Engineer: A helical phenylalanine marks this site on TusD, a sulfurtransferase complex subunit from Alteromonas. Our minibinder has 73 residues.

Target: MKTVSCLITSSPEHALRMQEALFTLRTFLSAGHAINNVFFYQAGCANANGYLHVPSDEFNANTAWREFSLEFNIPLLVCVSSAEKRGVIDTALSHEYEANGYNLHQPFEQVGIGEFFTRLHDADKLVQF

Starting binder: DEFVVEFYGDEPNEPIDIFILVYKLFRELNSDEKDVEELLDLIEEILEAAEDDEEYEEIKELIEKVKEYIEQQ

Computed backbone of the complex, before any changes:
């Protein structure tokens, strides 16, 4: 068994890339490996935007990541600084900034980059999409 | 033990070399036979890659702490 940390830096507009990421992670799980987190950084933070909308017959990356996380109990971690710059905020930050709402919902969680590196330290493999 | 960071297709976000370097540093730190010279070389590369970029400030702070730990050995 190997432990994998996954880094997502691609925008959800790269739908094929996100579908490939989810397929690859499921393949690792089927092979008996563990995934200790999926970390969304830079443009990848847009995957965590709960307002992400696509036509009903198209792939929705936000929904797909949420379903994946809930199915396998895998943390979805979002870089707080990257997310804030891109307008992805939770309730605490919405209140602090006096914003008109929030768009980051569980299971996505905003964290500092150090949280990812703690998990990366314990991982055998790093994959990036 | 070779672990390859996989990058797919053309995209506006390129592979993040600094994350690859940090990964390599951690693999060397976790090895049974550490090479201190290799560790310091990786640290230097990471700090150079993080130079003058506010987005990497957290990485820089973390790596400087790792450097202090190694130098105290």
């Amino acid at each position: 068994m190997k432990t994998v940390s996954c880094l997502i830096t691609s925008s959800p507009e790269h739908a094929l890339r996100m579908q490939e990421a989810l397929f690859t992670l499921r393949t690792f799980l089927s092979a008996g490996h563990a995934i200790n987190n999926v970390f969304f950084y830079q443009a990848g933070c847009a995957n965590a935007n709960g307002y992400l909308h696509v036509p009903s017959d198209e792939f929705n990356a936000n929904t797909a990541w949420r379903e994946f996380s809930l199915e396998f109990n895998i943390p979805l971690l979002v870089c707080v600084s990257s997310a804030e710059k891109r307008g992805v905020i939770d309730t605490a930050l919405s209140h602090e900034y006096e914003a008109n709402g929030y768009n980051l919902h569980q299971p996505f969680e905003q964290v500092g980059i150090g949280e990812f590196f703690t998990r990366l330290h314990d991982a055998d493999k790093l994959v990036q999409f | 033990d070779e672990f390859v960071v996989e990058f797919y297709g053309d995209e506006p976000n390129e592979p993040i070399d600094i994350f690859i370097l940090v990964y390599k540093l951690f693999r060397e730190l976790n090895s049974d036979e550490k090479d201190v010279e290799e560790l310091l070389d990786l640290i230097e590369e990471i700090l150079e890659a993080a130079e003058d970029d506010e987005e990497y400030e957290e990485i820089k702070e973390l790596i400087e702490k790792v450097k202090e730990y190694i130098e105290q050995q």

How do they meet?

Analyst: That residue, target Phe117, lies against the binder's first and third helices, while the binder's first strand runs beside the target's last. Every structure and outcome here comes from computation, with nothing measured in an experiment. Each trial is compared with the parent, the best design so far.

Engineer: What does F7N+P15A do?

Analyst: It scores above the start and becomes the parent. On the binder strand, Asn7 only grazes target Gln128, where phenylalanine rested. In the first helix, Ala15 settles against target Tyr41, and binder Tyr56 gains contacts with target Tyr41 and Gln42. Removing proline may let the helix sit differently, but neither substitution is isolated.

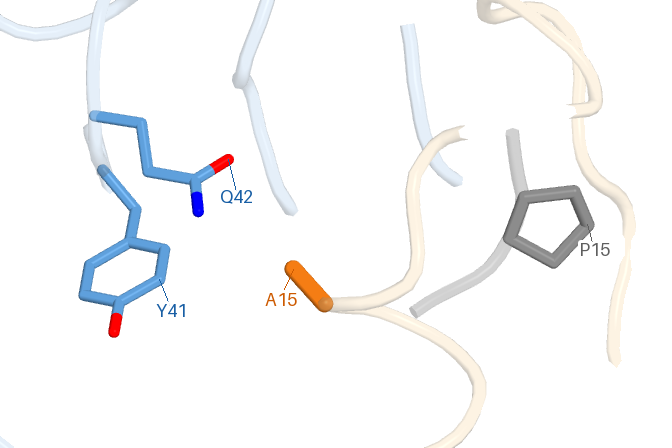
P15A near target Tyr41 and Gln42, with the old binder overlaid on the new pose, the old side chain gray, the new orange and target residues blue. These views use one predicted model apiece and draw its polar contacts as dashes; the text counts only contacts that most of the models share.

Engineer: And D1H?

Analyst: It scores level with the parent, which stays. The binder's terminal Asp1 has no stable contact. Histidine hydrogen-bonds to target Asp124, but binder Tyr56 loses its contacts, perhaps offsetting that.

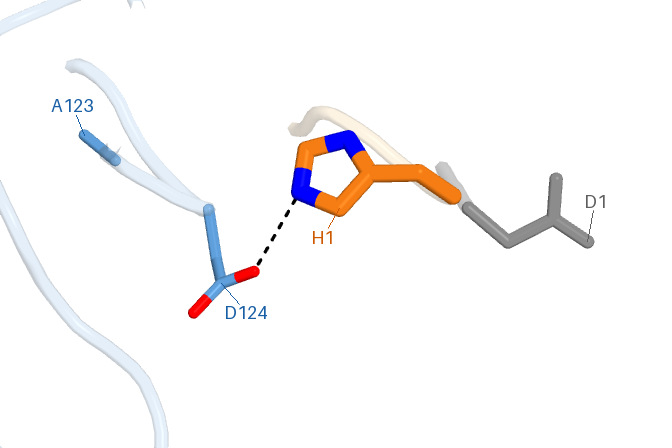
D1H beside target Ala123 and Asp124.

Engineer: What about F3Y?

Analyst: It is predicted to bind worse. Binder Phe3, just before the strand, nestles against target Leu120 and Ala123 through Leu126. Tyrosine loses Leu120, suggesting that its hydroxyl fits this partly nonpolar spot poorly.

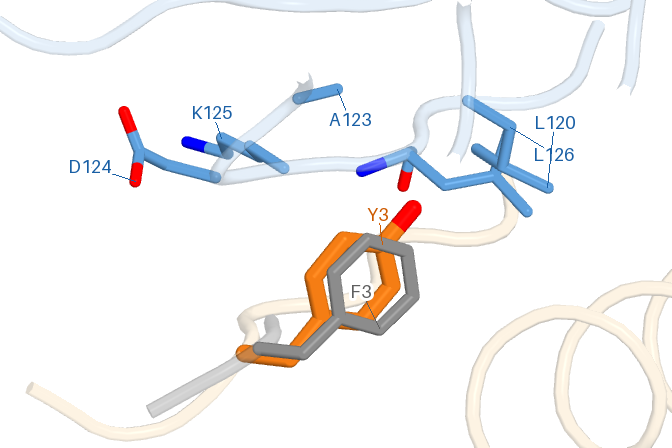
F3Y with target Leu120 and Ala123 through Leu126.

Engineer: How does E55R fare?

Analyst: It scores far below the parent. Glu55, in a binder loop, forms a salt bridge with target Arg86. Arginine finds other contacts but forfeits that bridge and approaches target Lys85, where like charges probably repel.

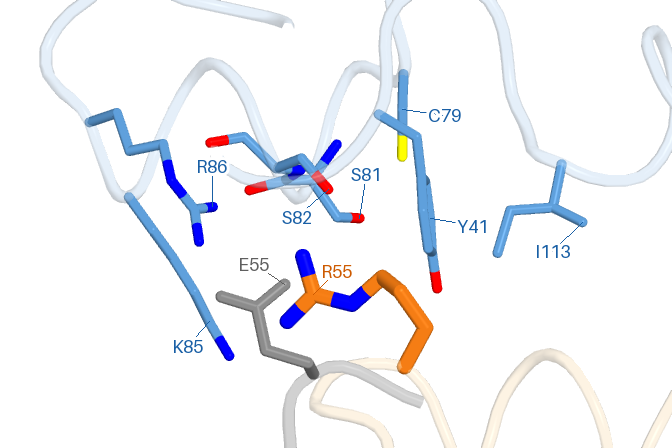
E55R among target Tyr41, Ser81, Lys85 and Arg86.

Engineer: V4Q+E58Q?

Analyst: Predicted binding is essentially unchanged, so the parent stands. Binder Gln4 keeps valine's backbone hydrogen bonds to target Asp124 and Leu126. In the third helix, Gln58 loses glutamate's hydrogen bond to target Ser81 but keeps the one to the backbone of target Ile113, which may suffice.

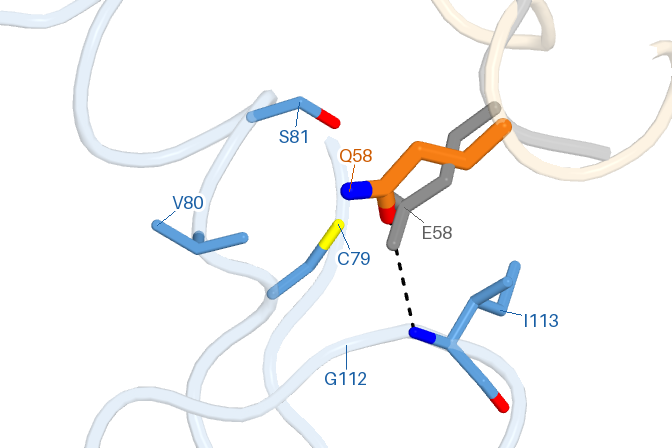
E58Q near target Ser81, Gly112 and Ile113.

Engineer: What happens with R27Q?

Analyst: It scores about the same and is not kept. Arg27, in the binder's first helix, has no consistent partner. Glutamine hydrogen-bonds to target His121, though such a bond may simply replace one with water.

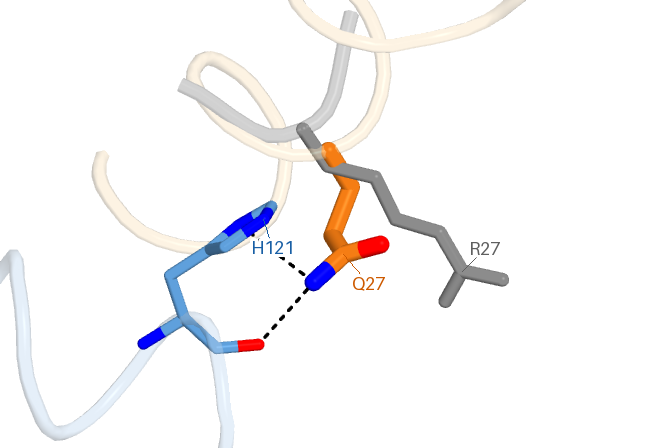
R27Q beside target His121.

Engineer: And E6N+E58F?

Analyst: This pair scores far below the parent, with a pose too uncertain for its contacts to be read. In the parent, binder Glu6 pairs with the target strand and forms a salt bridge with its Lys125, while Glu58 hydrogen-bonds to target Ser81 and Ile113. Asparagine lacks the charge and a phenyl ring lacks the oxygens, so either could be responsible.

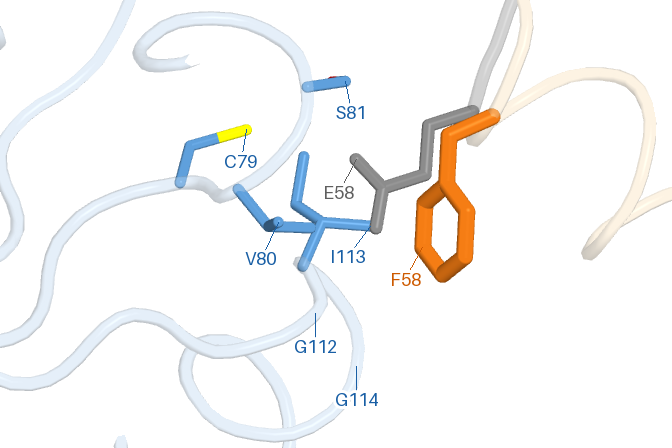
E58F, with the variant laid onto the earlier design's pose, near target Ser81 and Ile113.

Engineer: F19M+E58V?

Analyst: The variant is predicted to bind worse. Phe19, in the binder's first helix, fills a hydrophobic patch of target Leu7, Phe39, Tyr41, Ile113, Phe116 and Phe117. Methionine misses Phe39, while binder Val58 touches Ile113 without glutamate's hydrogen bonds. Both losses could contribute.

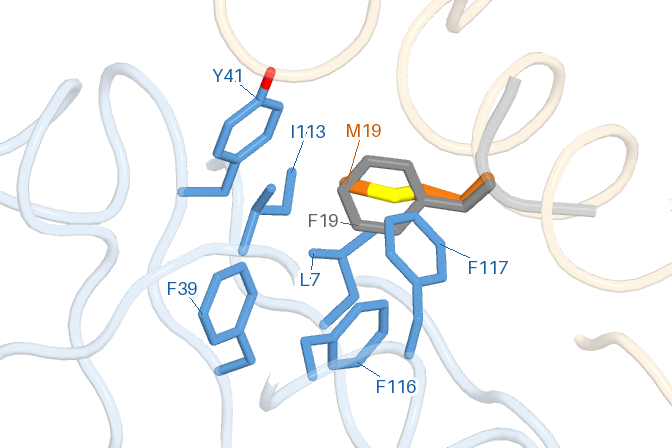
F19M among target Leu7, Phe39, Tyr41 and Phe117.

Engineer: What about F19I+E58N?

Analyst: It scores below the parent. Binder Ile19 also misses target Phe39, and Asn58 holds no lasting contact, perhaps being too short to reach glutamate's partners. Binder Tyr56 disengages as well, so the cause remains unresolved.

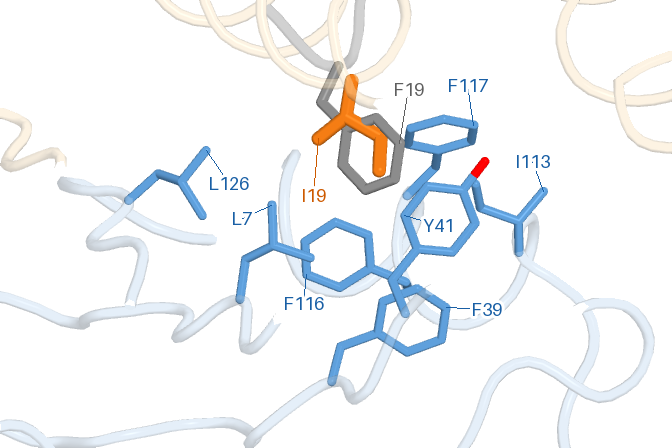
F19I among target Leu7, Phe39, Phe116 and Phe117.

Engineer: How does V4E+I16V compare?

Analyst: It is predicted to bind better, and both substitutions carry forward. Binder Glu4 retains the strand pairing and adds a salt bridge to target Lys2. In the first helix, Val16 keeps isoleucine's contact with target Gln128 but gives up Leu126. The charge pair is a plausible benefit, though the two changes cannot be separated.

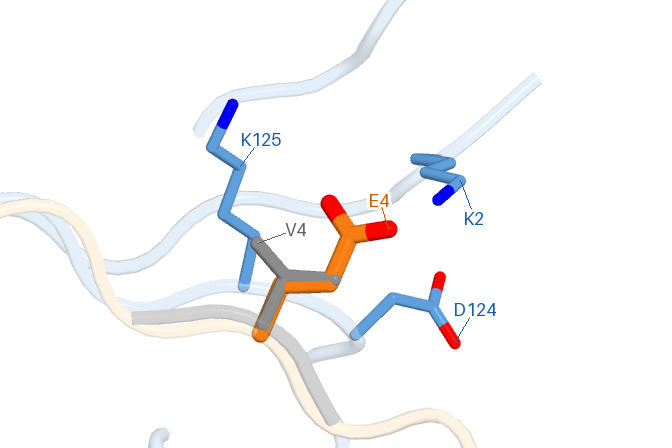
V4E with target Lys2, Asp124 and Lys125.

Engineer: D10N+E54V?

Analyst: That scores below the new parent. Both sit in binder loops. Asn10 loses aspartate's salt bridge to target Arg17, while Val54 preserves the backbone hydrogen bond to target Lys85. Each removes a negative charge near a positive target residue, which may explain the decline.

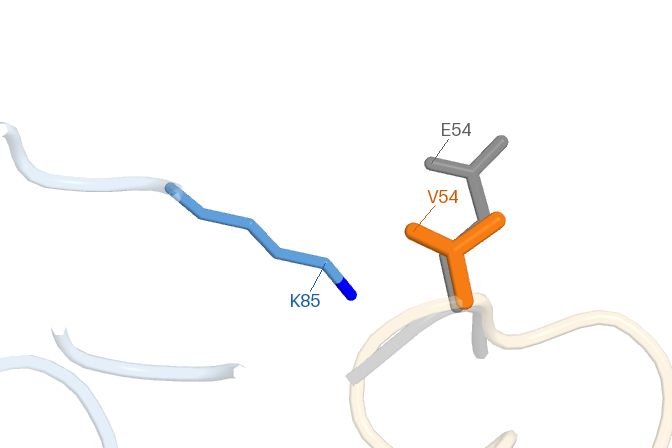
E54V beside target Lys85.

Engineer: And Y8L+E54I?

Analyst: Predicted binding is worse. Just past the binder strand, Leu8 still lies against target Val127 and Phe129, but Tyr8's backbone hydrogen bond to target Arg17 is gone. Binder Ile54 loses the bond to target Lys85, and neighboring Glu55 sheds contacts. These backbone losses suggest that side chains influence how the loops sit.

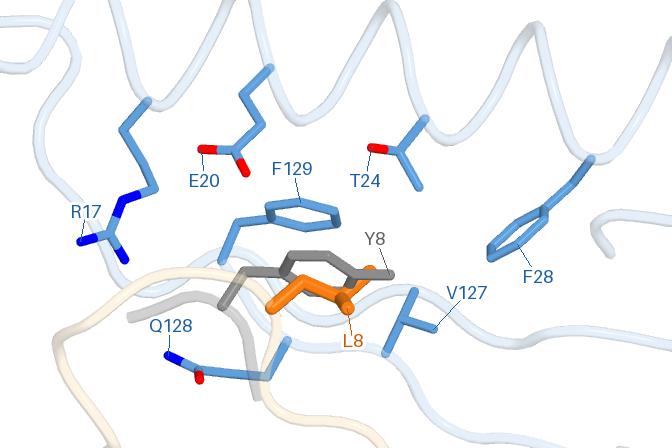
Y8L near target Arg17, Thr24, Val127 and Phe129.

Engineer: What does I59V do?

Analyst: It scores above the parent and replaces it. Ile59, in the binder's third helix, presses on target Ile113, whereas valine only brushes it and Tyr41. Binder Gly9 gains a backbone hydrogen bond with target Gln128, while other contacts disappear, including binder Phe19's with target Phe39. A smaller side chain may let the binder resettle, but the local contacts don't explain the gain.

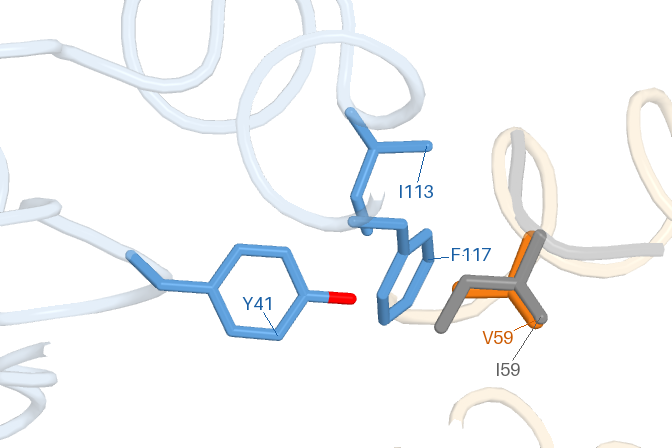
I59V with target Tyr41, Ile113 and Phe117.

Engineer: E55K?

Analyst: It is predicted to bind worse. Binder Lys55 maintains the backbone hydrogen bond to target Tyr41 but cannot replace glutamate's salt bridge with target Arg86. As with arginine, positive charge appears ill suited here.

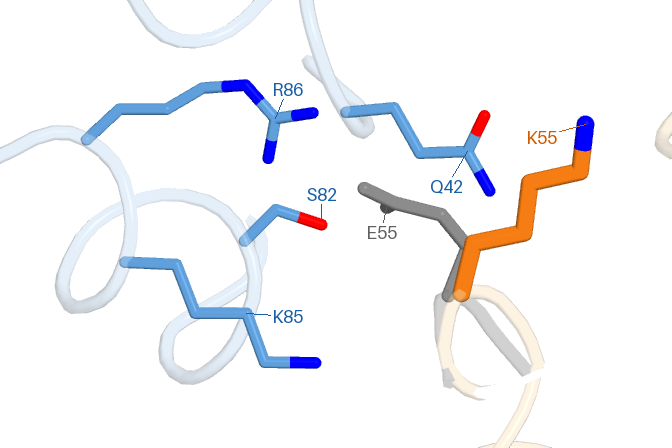
E55K near target Gln42, Lys85 and Arg86.

Engineer: What about E55A?

Analyst: Alanine also scores below the parent. It touches target Tyr41 but loses both the backbone bond and the salt bridge, and binder Gly9 and Asp10 lose their bonds too. Since a neutral residue also falls short, glutamate itself probably contributes.

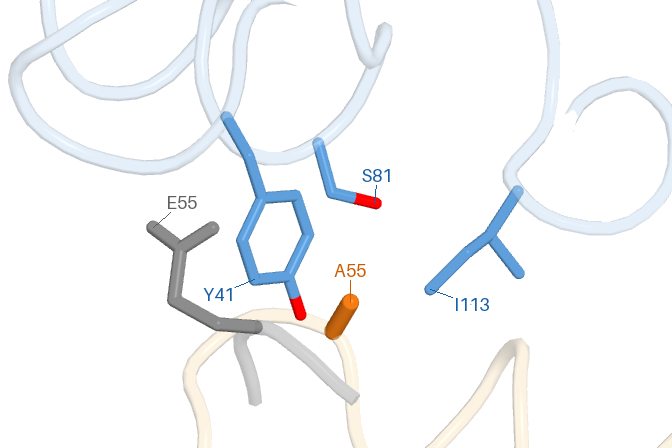
E55A near target Tyr41, Ser81 and Ile113, with the old binder overlaid on the new pose.

Engineer: How does V16E+F26I fare?

Analyst: It is predicted to bind far worse. In the binder's first helix, Glu16 abandons valine's contact with target Gln128, and Ile26 meets target Leu120 and His121 instead of Phe117. Binder Phe3 and Glu4 also lose contacts. A charge near the hydrophobic patch or the lost aromatic packing could each be costly.

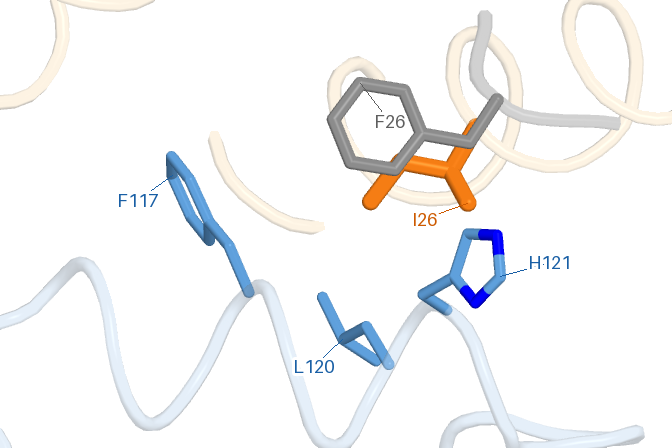
F26I near target Phe117, Leu120 and His121, with the old binder overlaid on the new pose.

Engineer: F3Y+E4D?

Analyst: The pair scores far below the parent. Binder Tyr3 adds hydrogen bonds to the target backbone, and Asp4 forms a salt bridge with target Lys125. However, backbone pairing breaks at target Asp124 and between binder Gly9 and target Gln128. Aspartate generally suits strands poorly, which may compound the cost of F3Y seen earlier.

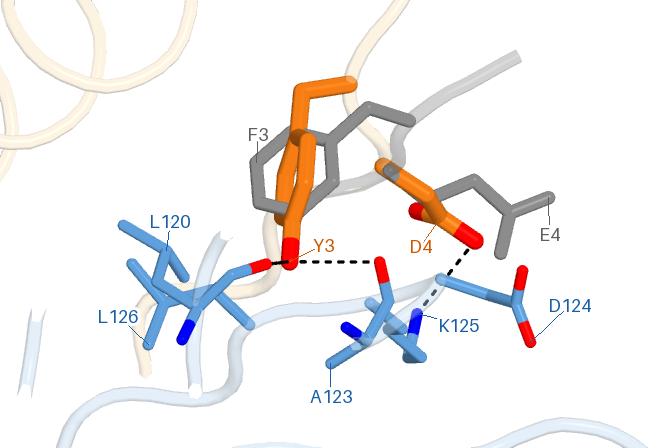
F3Y+E4D beside target Leu120, Asp124, Lys125 and Leu126.

Engineer: And G9S+F19M?

Analyst: Predicted binding is far worse. In the binder loop, Ser9 loses glycine's hydrogen bonds to target Gln128, perhaps because they require a backbone shape that glycine adopts more easily. Binder Met19 touches the same residues as phenylalanine, though it may fit them less snugly, so neither substitution can be singled out.

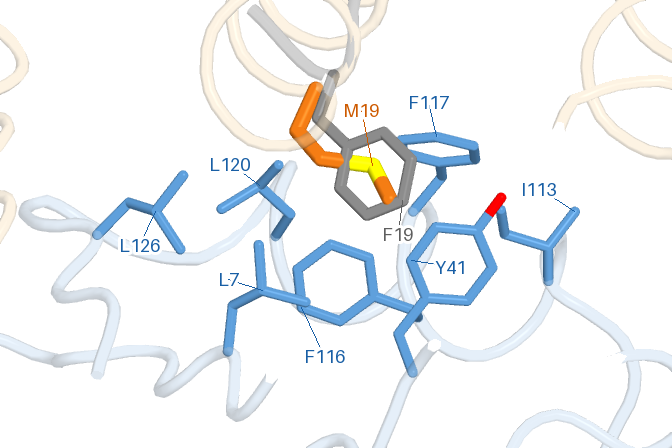
F19M among target Leu7, Tyr41, Ile113 and Phe117.

Engineer: What about E55Q+E58M?

Analyst: It scores far below the parent. Binder Gln55 loses the bonds to target Tyr41 and Arg86, while Met58 trades hydrogen bonds for packing against target Tyr41 and Ile113. Distant binder Phe3 loses contacts too, suggesting that these glutamates help orient the whole binder.

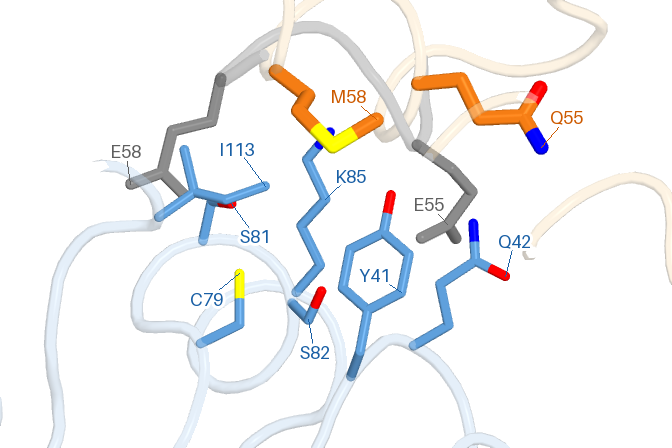
E55Q+E58M near target Tyr41, Gln42, Ser81 and Ile113.

Engineer: Which design is best overall?

Analyst: The one carrying V4E+F7N+P15A+I16V+I59V. It is predicted to bind far better than the start, with a confidently modelled interface.

Its sequence: DEFEVENYGDEPNEAVDIFILVYKLFRELNSDEKDVEELLDLIEEILEAAEDDEEYEEVKELIEKVKEYIEQQ

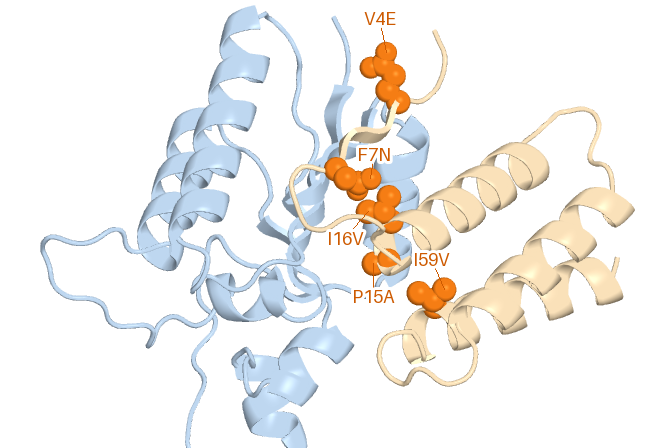
The final complex, with the target pale blue, the binder pale orange and side chains that differ from the start as orange spheres.

Engineer: So what does this target want from a binder?

Analyst: The predictions favor backbone pairing with target Asp124, Leu126 and Gln128 through binder Glu4, Glu6, Tyr8 and Gly9, with nonpolar Phe3 alongside. They also favor a hydrophobic face around target Phe117, built from binder Phe19, Val22, Phe26 and Leu62, with small side chains at 15, 16 and 59. Of those last three, only valine at 59 is supported in isolation.

At the rim, they favor binder Glu55 facing target Arg86, probably Asp10 facing target Arg17, and glutamate or glutamine at binder position 58 to reach the backbone of target Ile113. They disfavor tyrosine at binder position 3 and positive charge or alanine at 55. On evidence from paired substitutions only, they also argue against short or nonpolar side chains at 58, negative charge at 16, and replacing binder Glu6, Tyr8, Gly9, Phe19, Phe26 or Glu54.